Engineer: The surface this antibody Fv covers is mostly helical, with exposed aromatic and aliphatic side chains beside several acidic ones. It belongs to peptide chain release factor 2 from Sphingobacteriales.

Target: MTYKEQYLYLKQKTADSYNLWIKAQNQLASDEDGFLNEQLWDNLEFSASDLQKSQNEFNKFCSIIRKGKFSAHDILGEQQACA

Starting Fv: VH: QVQLVQSGAEVKKPGSSVKVSCKASGGSISAFGISWVRQAPGQGLEWMGWIYPLLGETNYAQKFQGRVIITADESSNTAYMELNSLKSEDTAVYYCAKLLILFDPEKGTLTIESIKIWGQGTMVTVSS VL: DIVLTQTPLSLPVSLGDQASISCRSSQSLLNSNGYTLLHWYLQKPGQSPKLLIYKVSKRLSGVPDRFSGSGSGTDFTLKISRVEAEDLGVYFCSQSDEDNTITFGAGTKLELK

Predicted complex (target, then binder):
């Protein structure tokens, strides 16, 4: 797997994890009593943890190529390749 | 379910600093916000600040801006609150608490829903 | 910063009494999204605070239905229809604003006469 292929794979994996986290956010926010639904909060926190793992894996790859760390917020920004 | 266990009581001299730890179990500290709230003896609750490690966001109460530093360490699953330039009026129980935060993707903003789960508290006594 | 004013600061009761606690904010708590992030906590002696009611009137799971919250704008009330011994302690209202800052009322001590 080339550096470019690994970069695109990890970037897409992180984007997918982010979209799952957003879906969990929307499920909670759309339910009037969602605050009381422990399963919705558990799903949100599981997806957040998964997103953090994906972000850490991507940042570790970029650090090997001497790039700065990226947050999930930065992935949504205009950003930044590992440059 | 998430539990928050804080470091033990401390006695400090005026002018020094204190760093209280808050170790999470039953969940990743990156997955939710951590708020710090203090309570002087016989007094009410006073919010100090919060951190949301997933997004690297912090917010400090104006009263503590410049004196408080809130951090989180994913590898130890622990949040920290450091309060500098201690005075006798800083004598209080310091709580960490799980902060329920929602992110609005359309606005790109966070909303603090509430504080739900609290640590057991850490007594910090500042005396000469 | 938004100031929350609780009254009374001390509320002596007999078991079985009704209790009513007021929380008044210095400005409207209705945010631009149509939410009111006003919550109620109970702190029993020697314990950490516990969330009872979120968003004015919504009881958390396990909170008895003798607790009710109401209000809008600047005026909010927590009511306990029949006080039990386990209800004694200090009640705090709190809010979070659109800058994601948090403030608490000074507390109301519910205690036996």
């Amino acid at each position: 797997m080339t550096y470019k292929e690994q970069y695109l794979y990890l970037k897409q994996k992180t984007a997918d994890s982010y979209n799952l986290w957003i879906k969990a956010q929307n499920q909670l926010a759309s339910d009037e009593d969602g605050f009381l639904n422990e399963q919705l909060w558990d799903n949100l926190e599981f997806s957040a943890s998964d997103l953090q793992k994906s972000q850490n894996e991507f940042n570790k790859f970029c650090s090997i190529i001497r790039k700065g760390k990226f947050s999930a917020h930065d992935i949504l920004g205009e950003q930044q390749a590992c440059a | 379910q998430v539990q928050l266990v804080q470091s033990g009581a401390e006695v400090k001299k005026p002018g020094s600093s204190v760093k209280v730890s808050c170790k999470a179990s039953g969940g990743s500290i990156s997955a939710f916000g951590i708020s710090w709230v203090r309570q002087a003896p016989g007094q009410g609750l006073e919010w100090m600040g919060w951190i949301y490690p997933l997004l690297g966001e912090t917010n400090y109460a104006q009263k503590f801006q410049g004196r408080v530093i809130i951090t989180a360490d994913e590898s130890s699953n622990t949040a920290y609150m450091e309060l500098n330039s201690l005075k006798s009026e800083d004598t209080a129980v310091y709580y960490c608490a799980k902060l329920l935060i929602l992110f609005d993707p359309e606005k790109g903003t966070l909303t603090i829903e509430s504080i739900k789960i609290w640590g057991q508290g850490t007594m910090v006594t500042v005396s000469s | 910063d938004i100031v929350l004013t609780q009254t009374p600061l001390s509320l002596p009761v007999s078991l079985g009494d009704q209790a009513s606690i007021s929380c008044r904010s210095s400005q409207s708590l209705l945010n631009s999204n149509g939410y009111t992030l006003l919550h109620w906590y109970l702190q029993k002696p020697g314990q950490s605070p516990k969330l009872l009611i979120y968003k004015v009137s919504k009881r958390l799971s396990g909170v008895p239905d003798r607790f009710s919250g109401s209000g809008s704008g600047t005026d909010f009330t927590l009511k306990i229809s029949r006080v039990e011994a386990e209800d004694l302690g200090v009640y705090f209202c709190s809010q979070s604003d659109e800058d994601n800052t948090i403030t608490f009322g000074a507390g109301t001590k519910l205690e036996l006469k």

Analyst: Every structure here, and every gain, loss or tie, is a computational estimate rather than a measurement. H: and L: mark the binder's heavy and light chains, unprefixed residues are the target's, and numbering is sequential along each chain. Each variant is compared with the parent sequence, the best design so far, and replaces it only if it does better.

Engineer: With H: serine 114 to alanine, does the Fv still hold the target as well?

Analyst: Yes, just as well, by prediction. In CDR-H3, H:Ser114 has no stable contact, while alanine rests against Phe35 without a clear benefit.

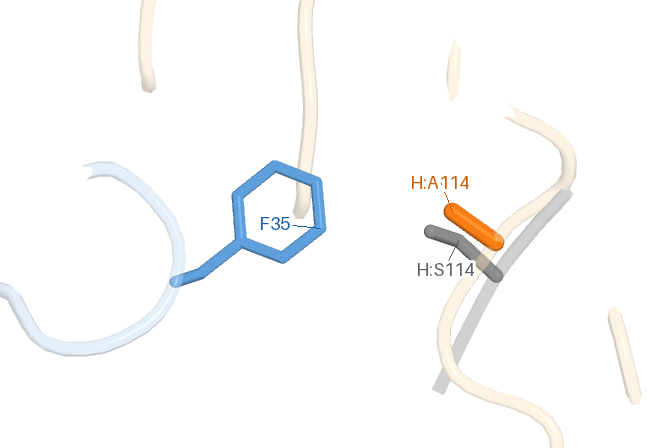
H: serine 114 to alanine beside Phe35, with the old side chain gray, the new one orange and the target blue. Only one of the repeated predictions is pictured each time, with dashes for its possible hydrogen bonds; the discussion ignores those that don't recur across predictions.

Engineer: Is the interaction likely to be reinforced by L: lysine 58 to arginine with L: arginine 59 to glycine?

Analyst: No, it is predicted to stay as is. In CDR-L2, L:Arg58 keeps the salt bridge to Asp33 and adds a hydrogen bond to the Glu32 backbone. Position L:59 only grazes Leu36 either way.

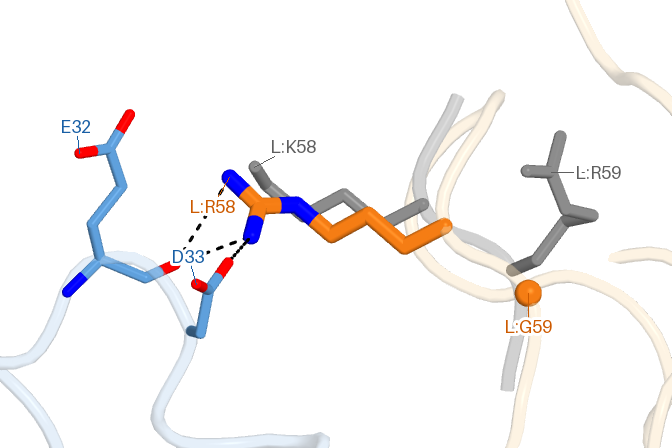
L: lysine 58 to arginine and L: arginine 59 to glycine, with Glu32 and Asp33.

Engineer: Does H: serine 28 to phenylalanine with H: phenylalanine 103 to threonine retain less affinity than the parent sequence?

Analyst: Yes, less predicted affinity. H:Phe28 settles against Ser49. H:Thr103 keeps Trp21 and the backbone hydrogen bond to Gln25, even adding another bond there, but loses Ile22. H:Leu55 also leaves Trp21, and H:Glu74 stops packing against Gln52. Losing the ring may be the cost, though neither mutation is isolated.

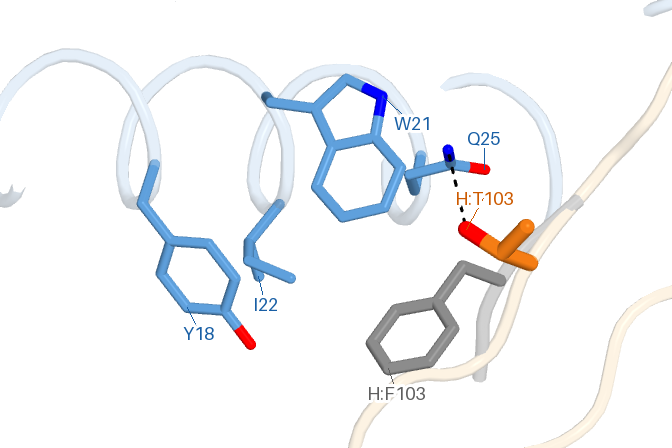
H: phenylalanine 103 to threonine, with Trp21, Ile22 and Gln25.

Engineer: Should I prioritize L: lysine 58 to tyrosine?

Analyst: No particular reason; computed binding is unchanged. The Asp33 salt bridge gives way to packing against Leu36. Elsewhere, H:Phe32 gains contact with Glu45 and H:Glu74 loses Gln52.

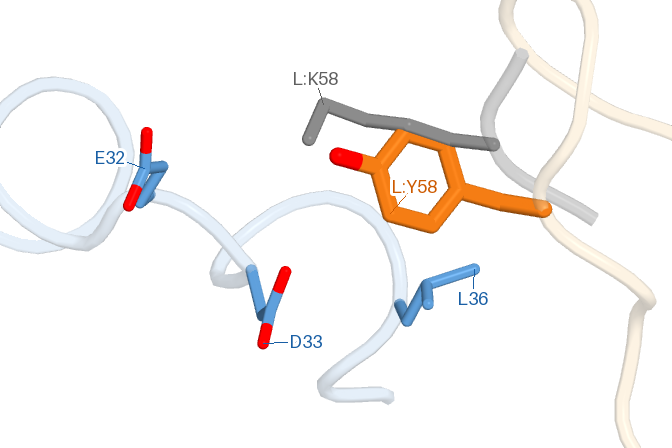
L: lysine 58 to tyrosine, with Glu32, Asp33 and Leu36.

Engineer: Is H: tyrosine 52 to isoleucine favourable or unfavourable for binding?

Analyst: Strongly unfavourable in the prediction. H:Tyr52, in CDR-H2, only brushes Trp21, yet with isoleucine the complex cannot be placed reliably. So slight a contact does not explain this; the tyrosine may support the loop's shape.

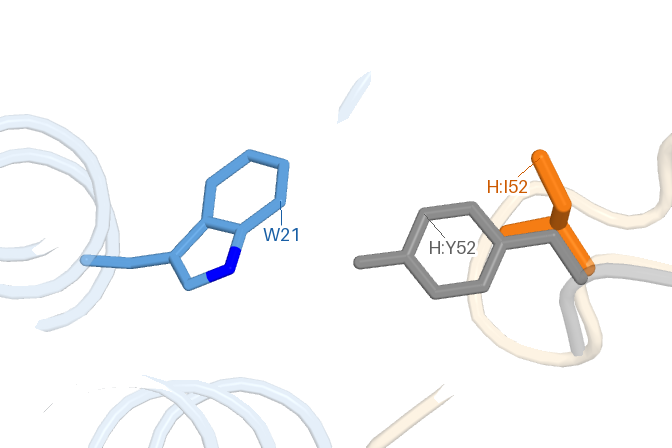
H: tyrosine 52 to isoleucine, overlaid on the parent's pose beside Trp21.

Engineer: Does L: lysine 58 to histidine hold on as well as before?

Analyst: Yes, it is expected to hold just as well. The Asp33 salt bridge disappears and histidine merely skims Leu36, which suggests the bridge is dispensable.

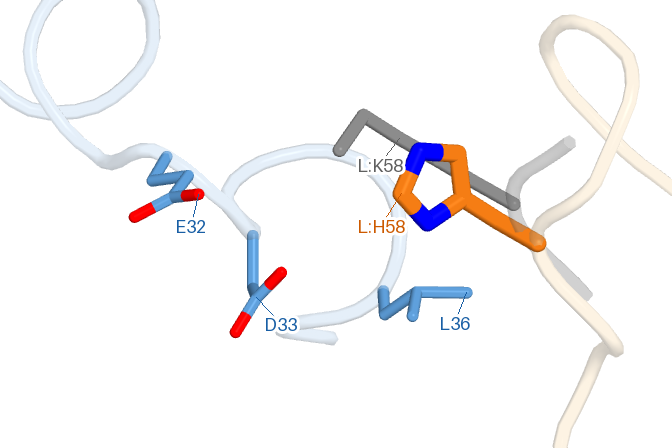
L: lysine 58 to histidine, with Glu32, Asp33 and Leu36.

Engineer: Is H: tyrosine 52 to serine likely to reinforce the interaction?

Analyst: No, it is predicted to undermine it. Serine makes no lasting target contact, although L:Lys58 gains a hydrogen bond to the Glu32 backbone. With both a hydrophobic and a small polar replacement faring worse, a structural role for the ring seems plausible.

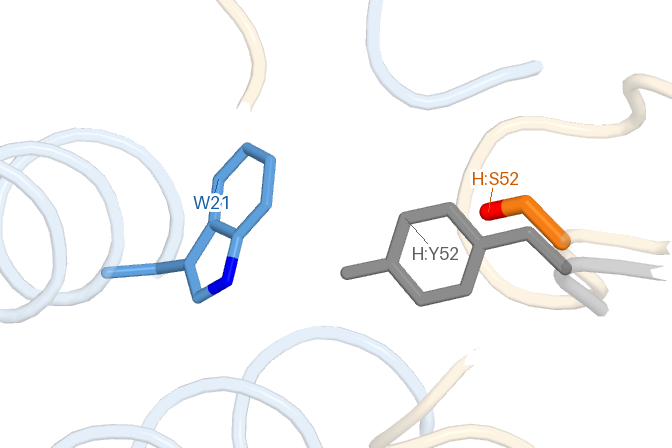
H: tyrosine 52 to serine beside Trp21.

Engineer: Does H: phenylalanine 32 to isoleucine with H: proline 105 to histidine retain less affinity?

Analyst: No, modelled affinity is about the same. H:Ile32 sits more closely against Glu45, H:His105 keeps proline's contact with Ile22 and hydrogen-bonds to Tyr18, and L:Lys58 bonds to the Glu32 backbone. The new bonds may only repay the cost of displacing water.

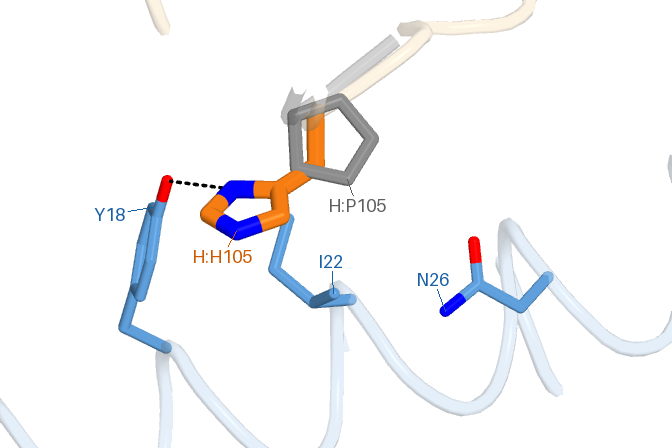
H: proline 105 to histidine, with Tyr18, Ile22 and Asn26.

Engineer: Should I prioritize H: leucine 100 to arginine with H: phenylalanine 103 to tyrosine?

Analyst: Yes; predicted binding rises, and this becomes the parent sequence. H:Arg100 lies against Trp41 as leucine does and adds a salt bridge to Glu38. H:Tyr103 preserves the contacts with Trp21, Ile22 and Gln25, and H:Glu113 now meets Trp41. Arginine's long stem and charged tip seem suited to an aromatic ring beside an acid, but either mutation could contribute.

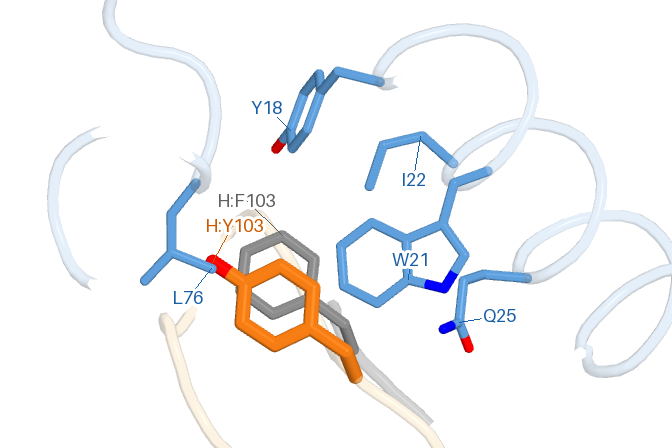
H: phenylalanine 103 to tyrosine, with Tyr18, Trp21, Ile22 and Gln25.

Engineer: Is H: lysine 98 to histidine with H: lysine 116 to tyrosine favourable or unfavourable?

Analyst: Neither; the prediction looks neutral. These CDR-H3 salt bridges, to Glu45 and Glu38 respectively, become hydrogen bonds, which may be adequate substitutes. H:Glu113 gains Phe35 while H:Leu102 loses Leu28.

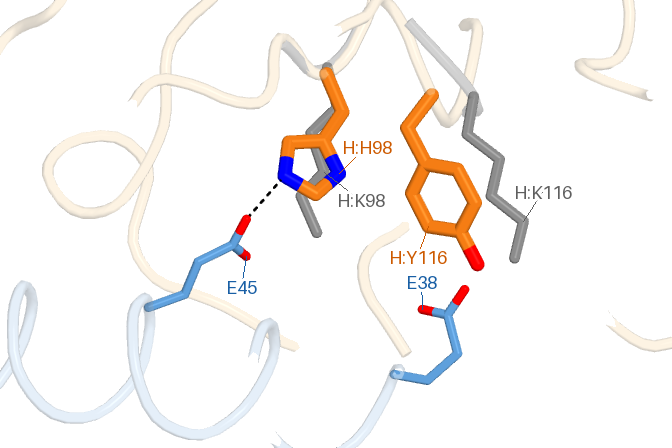
H: lysine 98 to histidine and H: lysine 116 to tyrosine, with Glu38 and Glu45.

Engineer: With H: serine 28 to glutamate and H: tyrosine 103 to glutamate, does the Fv hold on as well?

Analyst: No, far less well by prediction, and no dependable binding arrangement emerges. H:Ser28 hardly reaches Ser49, whereas H:Tyr103 covers Trp21 and Ile22. A charge probably suits that hydrophobic patch poorly, and the acidic surface may repel both glutamates, but their effects cannot be separated.

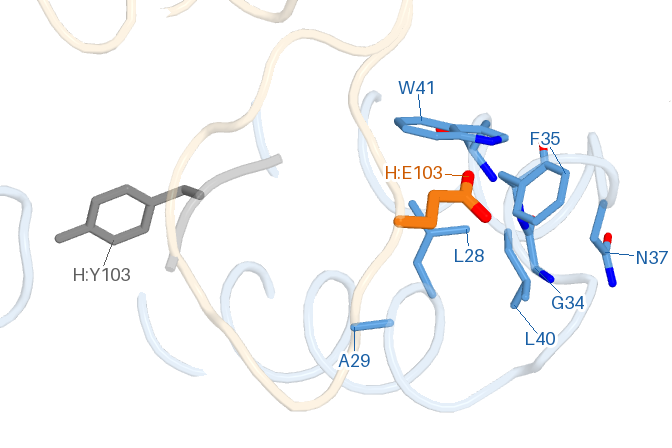
H: tyrosine 103 to glutamate, overlaid on the parent's pose, with Leu28, Phe35 and Trp41.

Engineer: Is the interaction likely to be reinforced by H: leucine 54 to glutamine?

Analyst: No, the modelled interaction is undermined. This CDR-H2 leucine nestles among Trp21, Ala48, Leu51 and Gln52. Glutamine keeps only the first two, though H:Glu113 gains Phe35. A polar amide seems a poor match for this largely nonpolar spot.

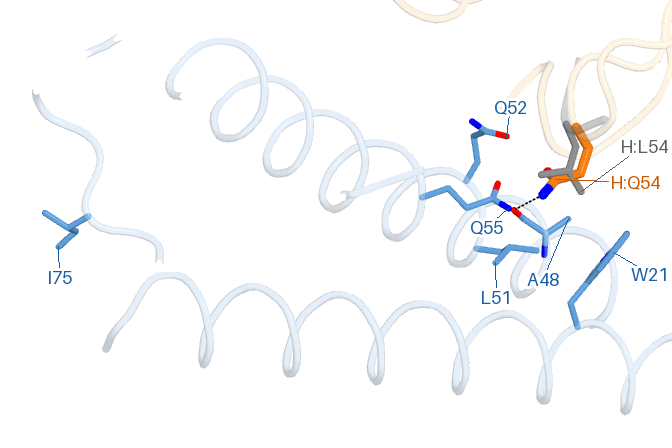
H: leucine 54 to glutamine, with Trp21, Ala48, Leu51 and Gln52.

Engineer: Does H: arginine 100 to glycine with H: isoleucine 101 to glycine retain less affinity?

Analyst: Yes, far less, as computed. Position H:100 loses its Glu38 salt bridge and most of its contact with Trp41, which H:Glu113 also leaves. Position H:101 only skirts the target before and after. Adjacent glycines may additionally make CDR-H3 too flexible.

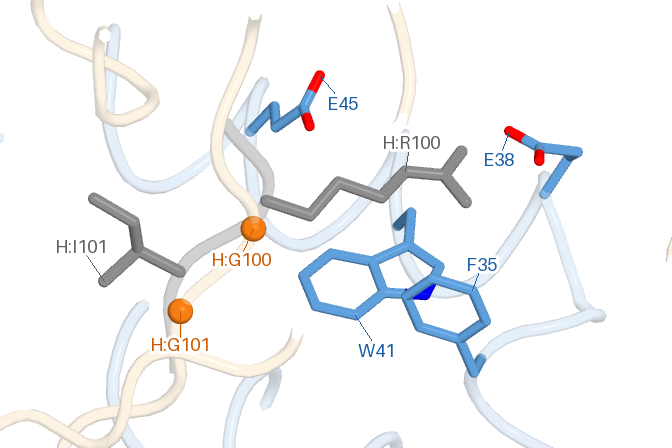
H: arginine 100 to glycine and H: isoleucine 101 to glycine, with Glu38 and Trp41.

Engineer: Should I prioritize H: glutamate 113 to isoleucine?

Analyst: Yes; expected binding rises, making this the parent sequence. Glutamate touches Trp41, while isoleucine spans both Trp41 and Phe35, although L:Lys55 loses its Phe35 contact. The gain belongs to this one CDR-H3 mutation, probably because a hydrocarbon suits two aromatic rings better than a carboxylate does.

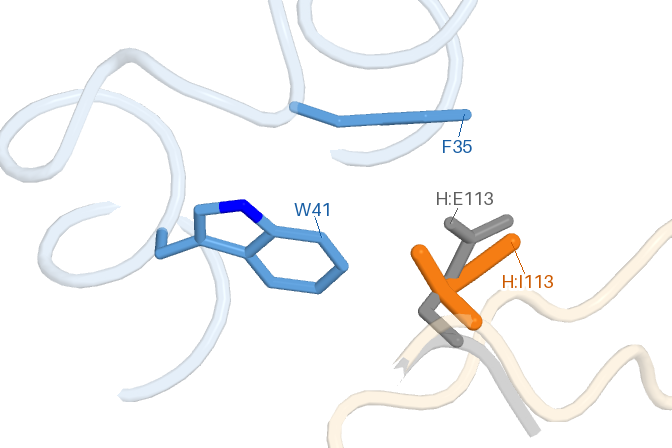
H: glutamate 113 to isoleucine, with Phe35 and Trp41.

Engineer: Is H: arginine 100 to serine favourable or unfavourable?

Analyst: Unfavourable, by prediction. Serine still touches Trp41 but loses the Glu38 bridge, and H:Leu102 slips off Trp41. New contacts from H:Phe32 to Glu45 and L:Lys58 to Glu32 do not compensate. This suggests that arginine's reach and charge matter in their own right.

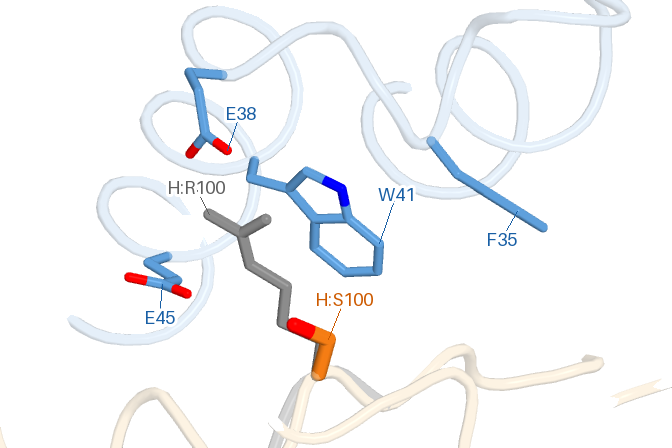
H: arginine 100 to serine, with Glu38 and Trp41.

Engineer: With H: proline 53 to tyrosine and L: tyrosine 54 to leucine, does the Fv still hold on as well?

Analyst: Yes, and it is predicted to hold even better, so both enter the parent sequence. H:Tyr53 leans on Gln52, which proline scarcely reaches. In the framework, L:Leu54 keeps Phe35 but gives up Leu36. Meanwhile L:Leu60 picks up Leu36, L:Lys55 regains Phe35 and H:Glu74 meets Gln52. The fit may improve in both regions, and neither mutation can be credited alone.

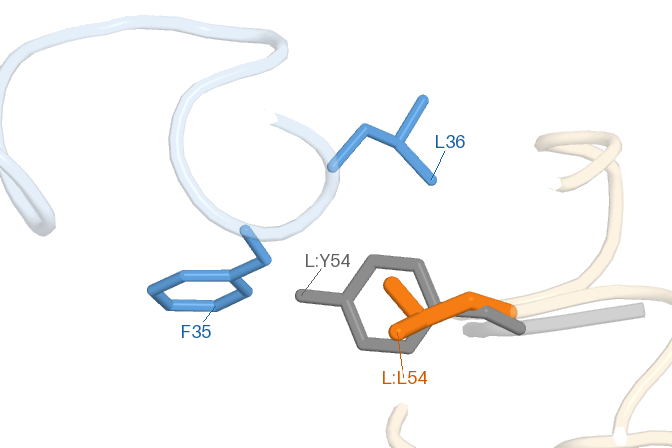
L: tyrosine 54 to leucine, with Phe35 and Leu36.

Engineer: Is H: serine 30 to aspartate with H: leucine 54 to tryptophan likely to reinforce the interaction?

Analyst: No, it is expected to undermine it. H:Asp30 adds a hydrogen bond to its Gln52 contact, and H:Trp54 keeps leucine's partners. However, H:Ala31 loses Ser49, H:Tyr53 loses Gln52 and H:Leu55 loses Trp21, while L:Lys58 gains packing against Glu32. The bulky indole may displace its neighbours, though the aspartate could share the blame.

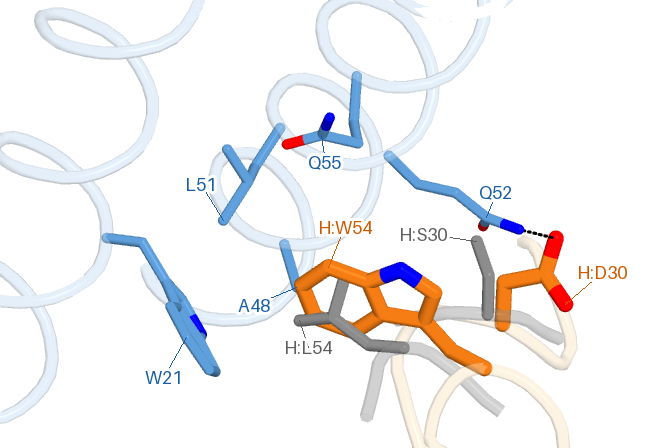
H: leucine 54 to tryptophan and H: serine 30 to aspartate, with Trp21, Ala48, Leu51 and Gln52.

Engineer: Does L: arginine 59 to proline with L: leucine 60 to alanine retain less affinity?

Analyst: No, predicted affinity is about the same. Position L:59 stays marginal, and L:Ala60 loses most of leucine's contact with Leu36. L:Leu54 takes up that contact, perhaps compensating.

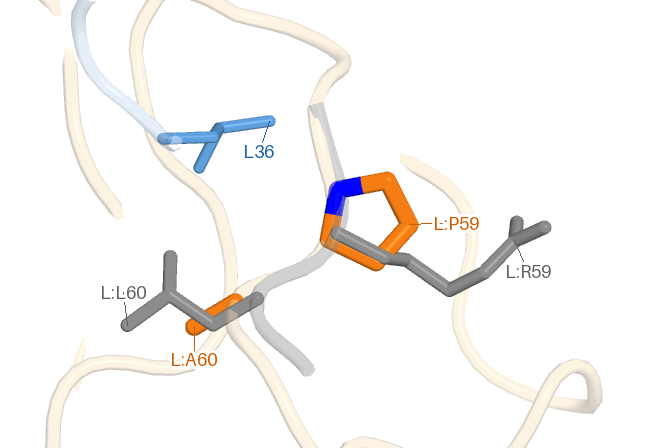
L: arginine 59 to proline and L: leucine 60 to alanine, with Leu36.

Engineer: Which design is best overall?

Analyst: The one carrying H:Tyr53, H:Arg100, H:Tyr103, H:Ile113 and L:Leu54. It is predicted to bind far better than the starting Fv, with a confidently modelled interface.

Final Fv: VH: QVQLVQSGAEVKKPGSSVKVSCKASGGSISAFGISWVRQAPGQGLEWMGWIYYLLGETNYAQKFQGRVIITADESSNTAYMELNSLKSEDTAVYYCAKLRILYDPEKGTLTIISIKIWGQGTMVTVSS VL: DIVLTQTPLSLPVSLGDQASISCRSSQSLLNSNGYTLLHWYLQKPGQSPKLLILKVSKRLSGVPDRFSGSGSGTDFTLKISRVEAEDLGVYFCSQSDEDNTITFGAGTKLELK

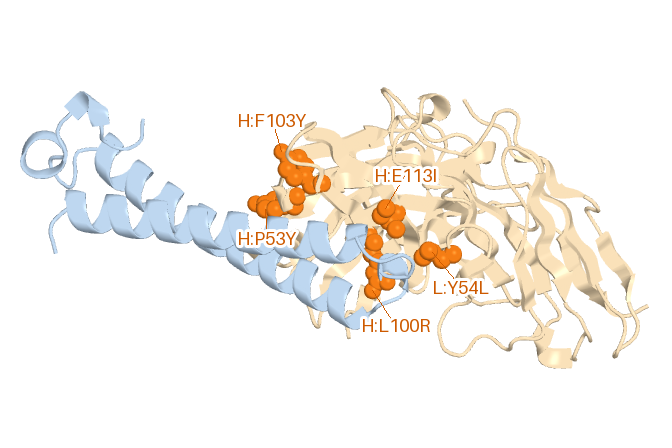
The final complex, with the target pale blue, the binder pale orange and side chains that differ from the start as orange spheres.

Engineer: What does this target want from a binder?

Analyst: The predictions favour hydrophobic cover for its aromatic residues. Around Phe35 and Trp41, that means isoleucine at H:113, alongside H:Leu102 and L:Leu54, plus arginine at H:100 to reach Glu38. Around Trp21, they favour an aromatic ring at H:103 that also covers Ile22, and a medium-sized nonpolar side chain at H:54. H:Tyr52 is worth keeping despite its slight contact, and H:Tyr53 against Gln52 is favoured together with L:Leu54.

They disfavour polar glutamine at H:54, serine at H:100, and isoleucine or serine at H:52. Paired mutations also warn against tryptophan at H:54, glycines at H:100 and H:101, and threonine or glutamate at H:103. Positions L:58 to L:60 tolerate change without benefit, and extra hydrogen bonds alone are no assurance of better predicted binding.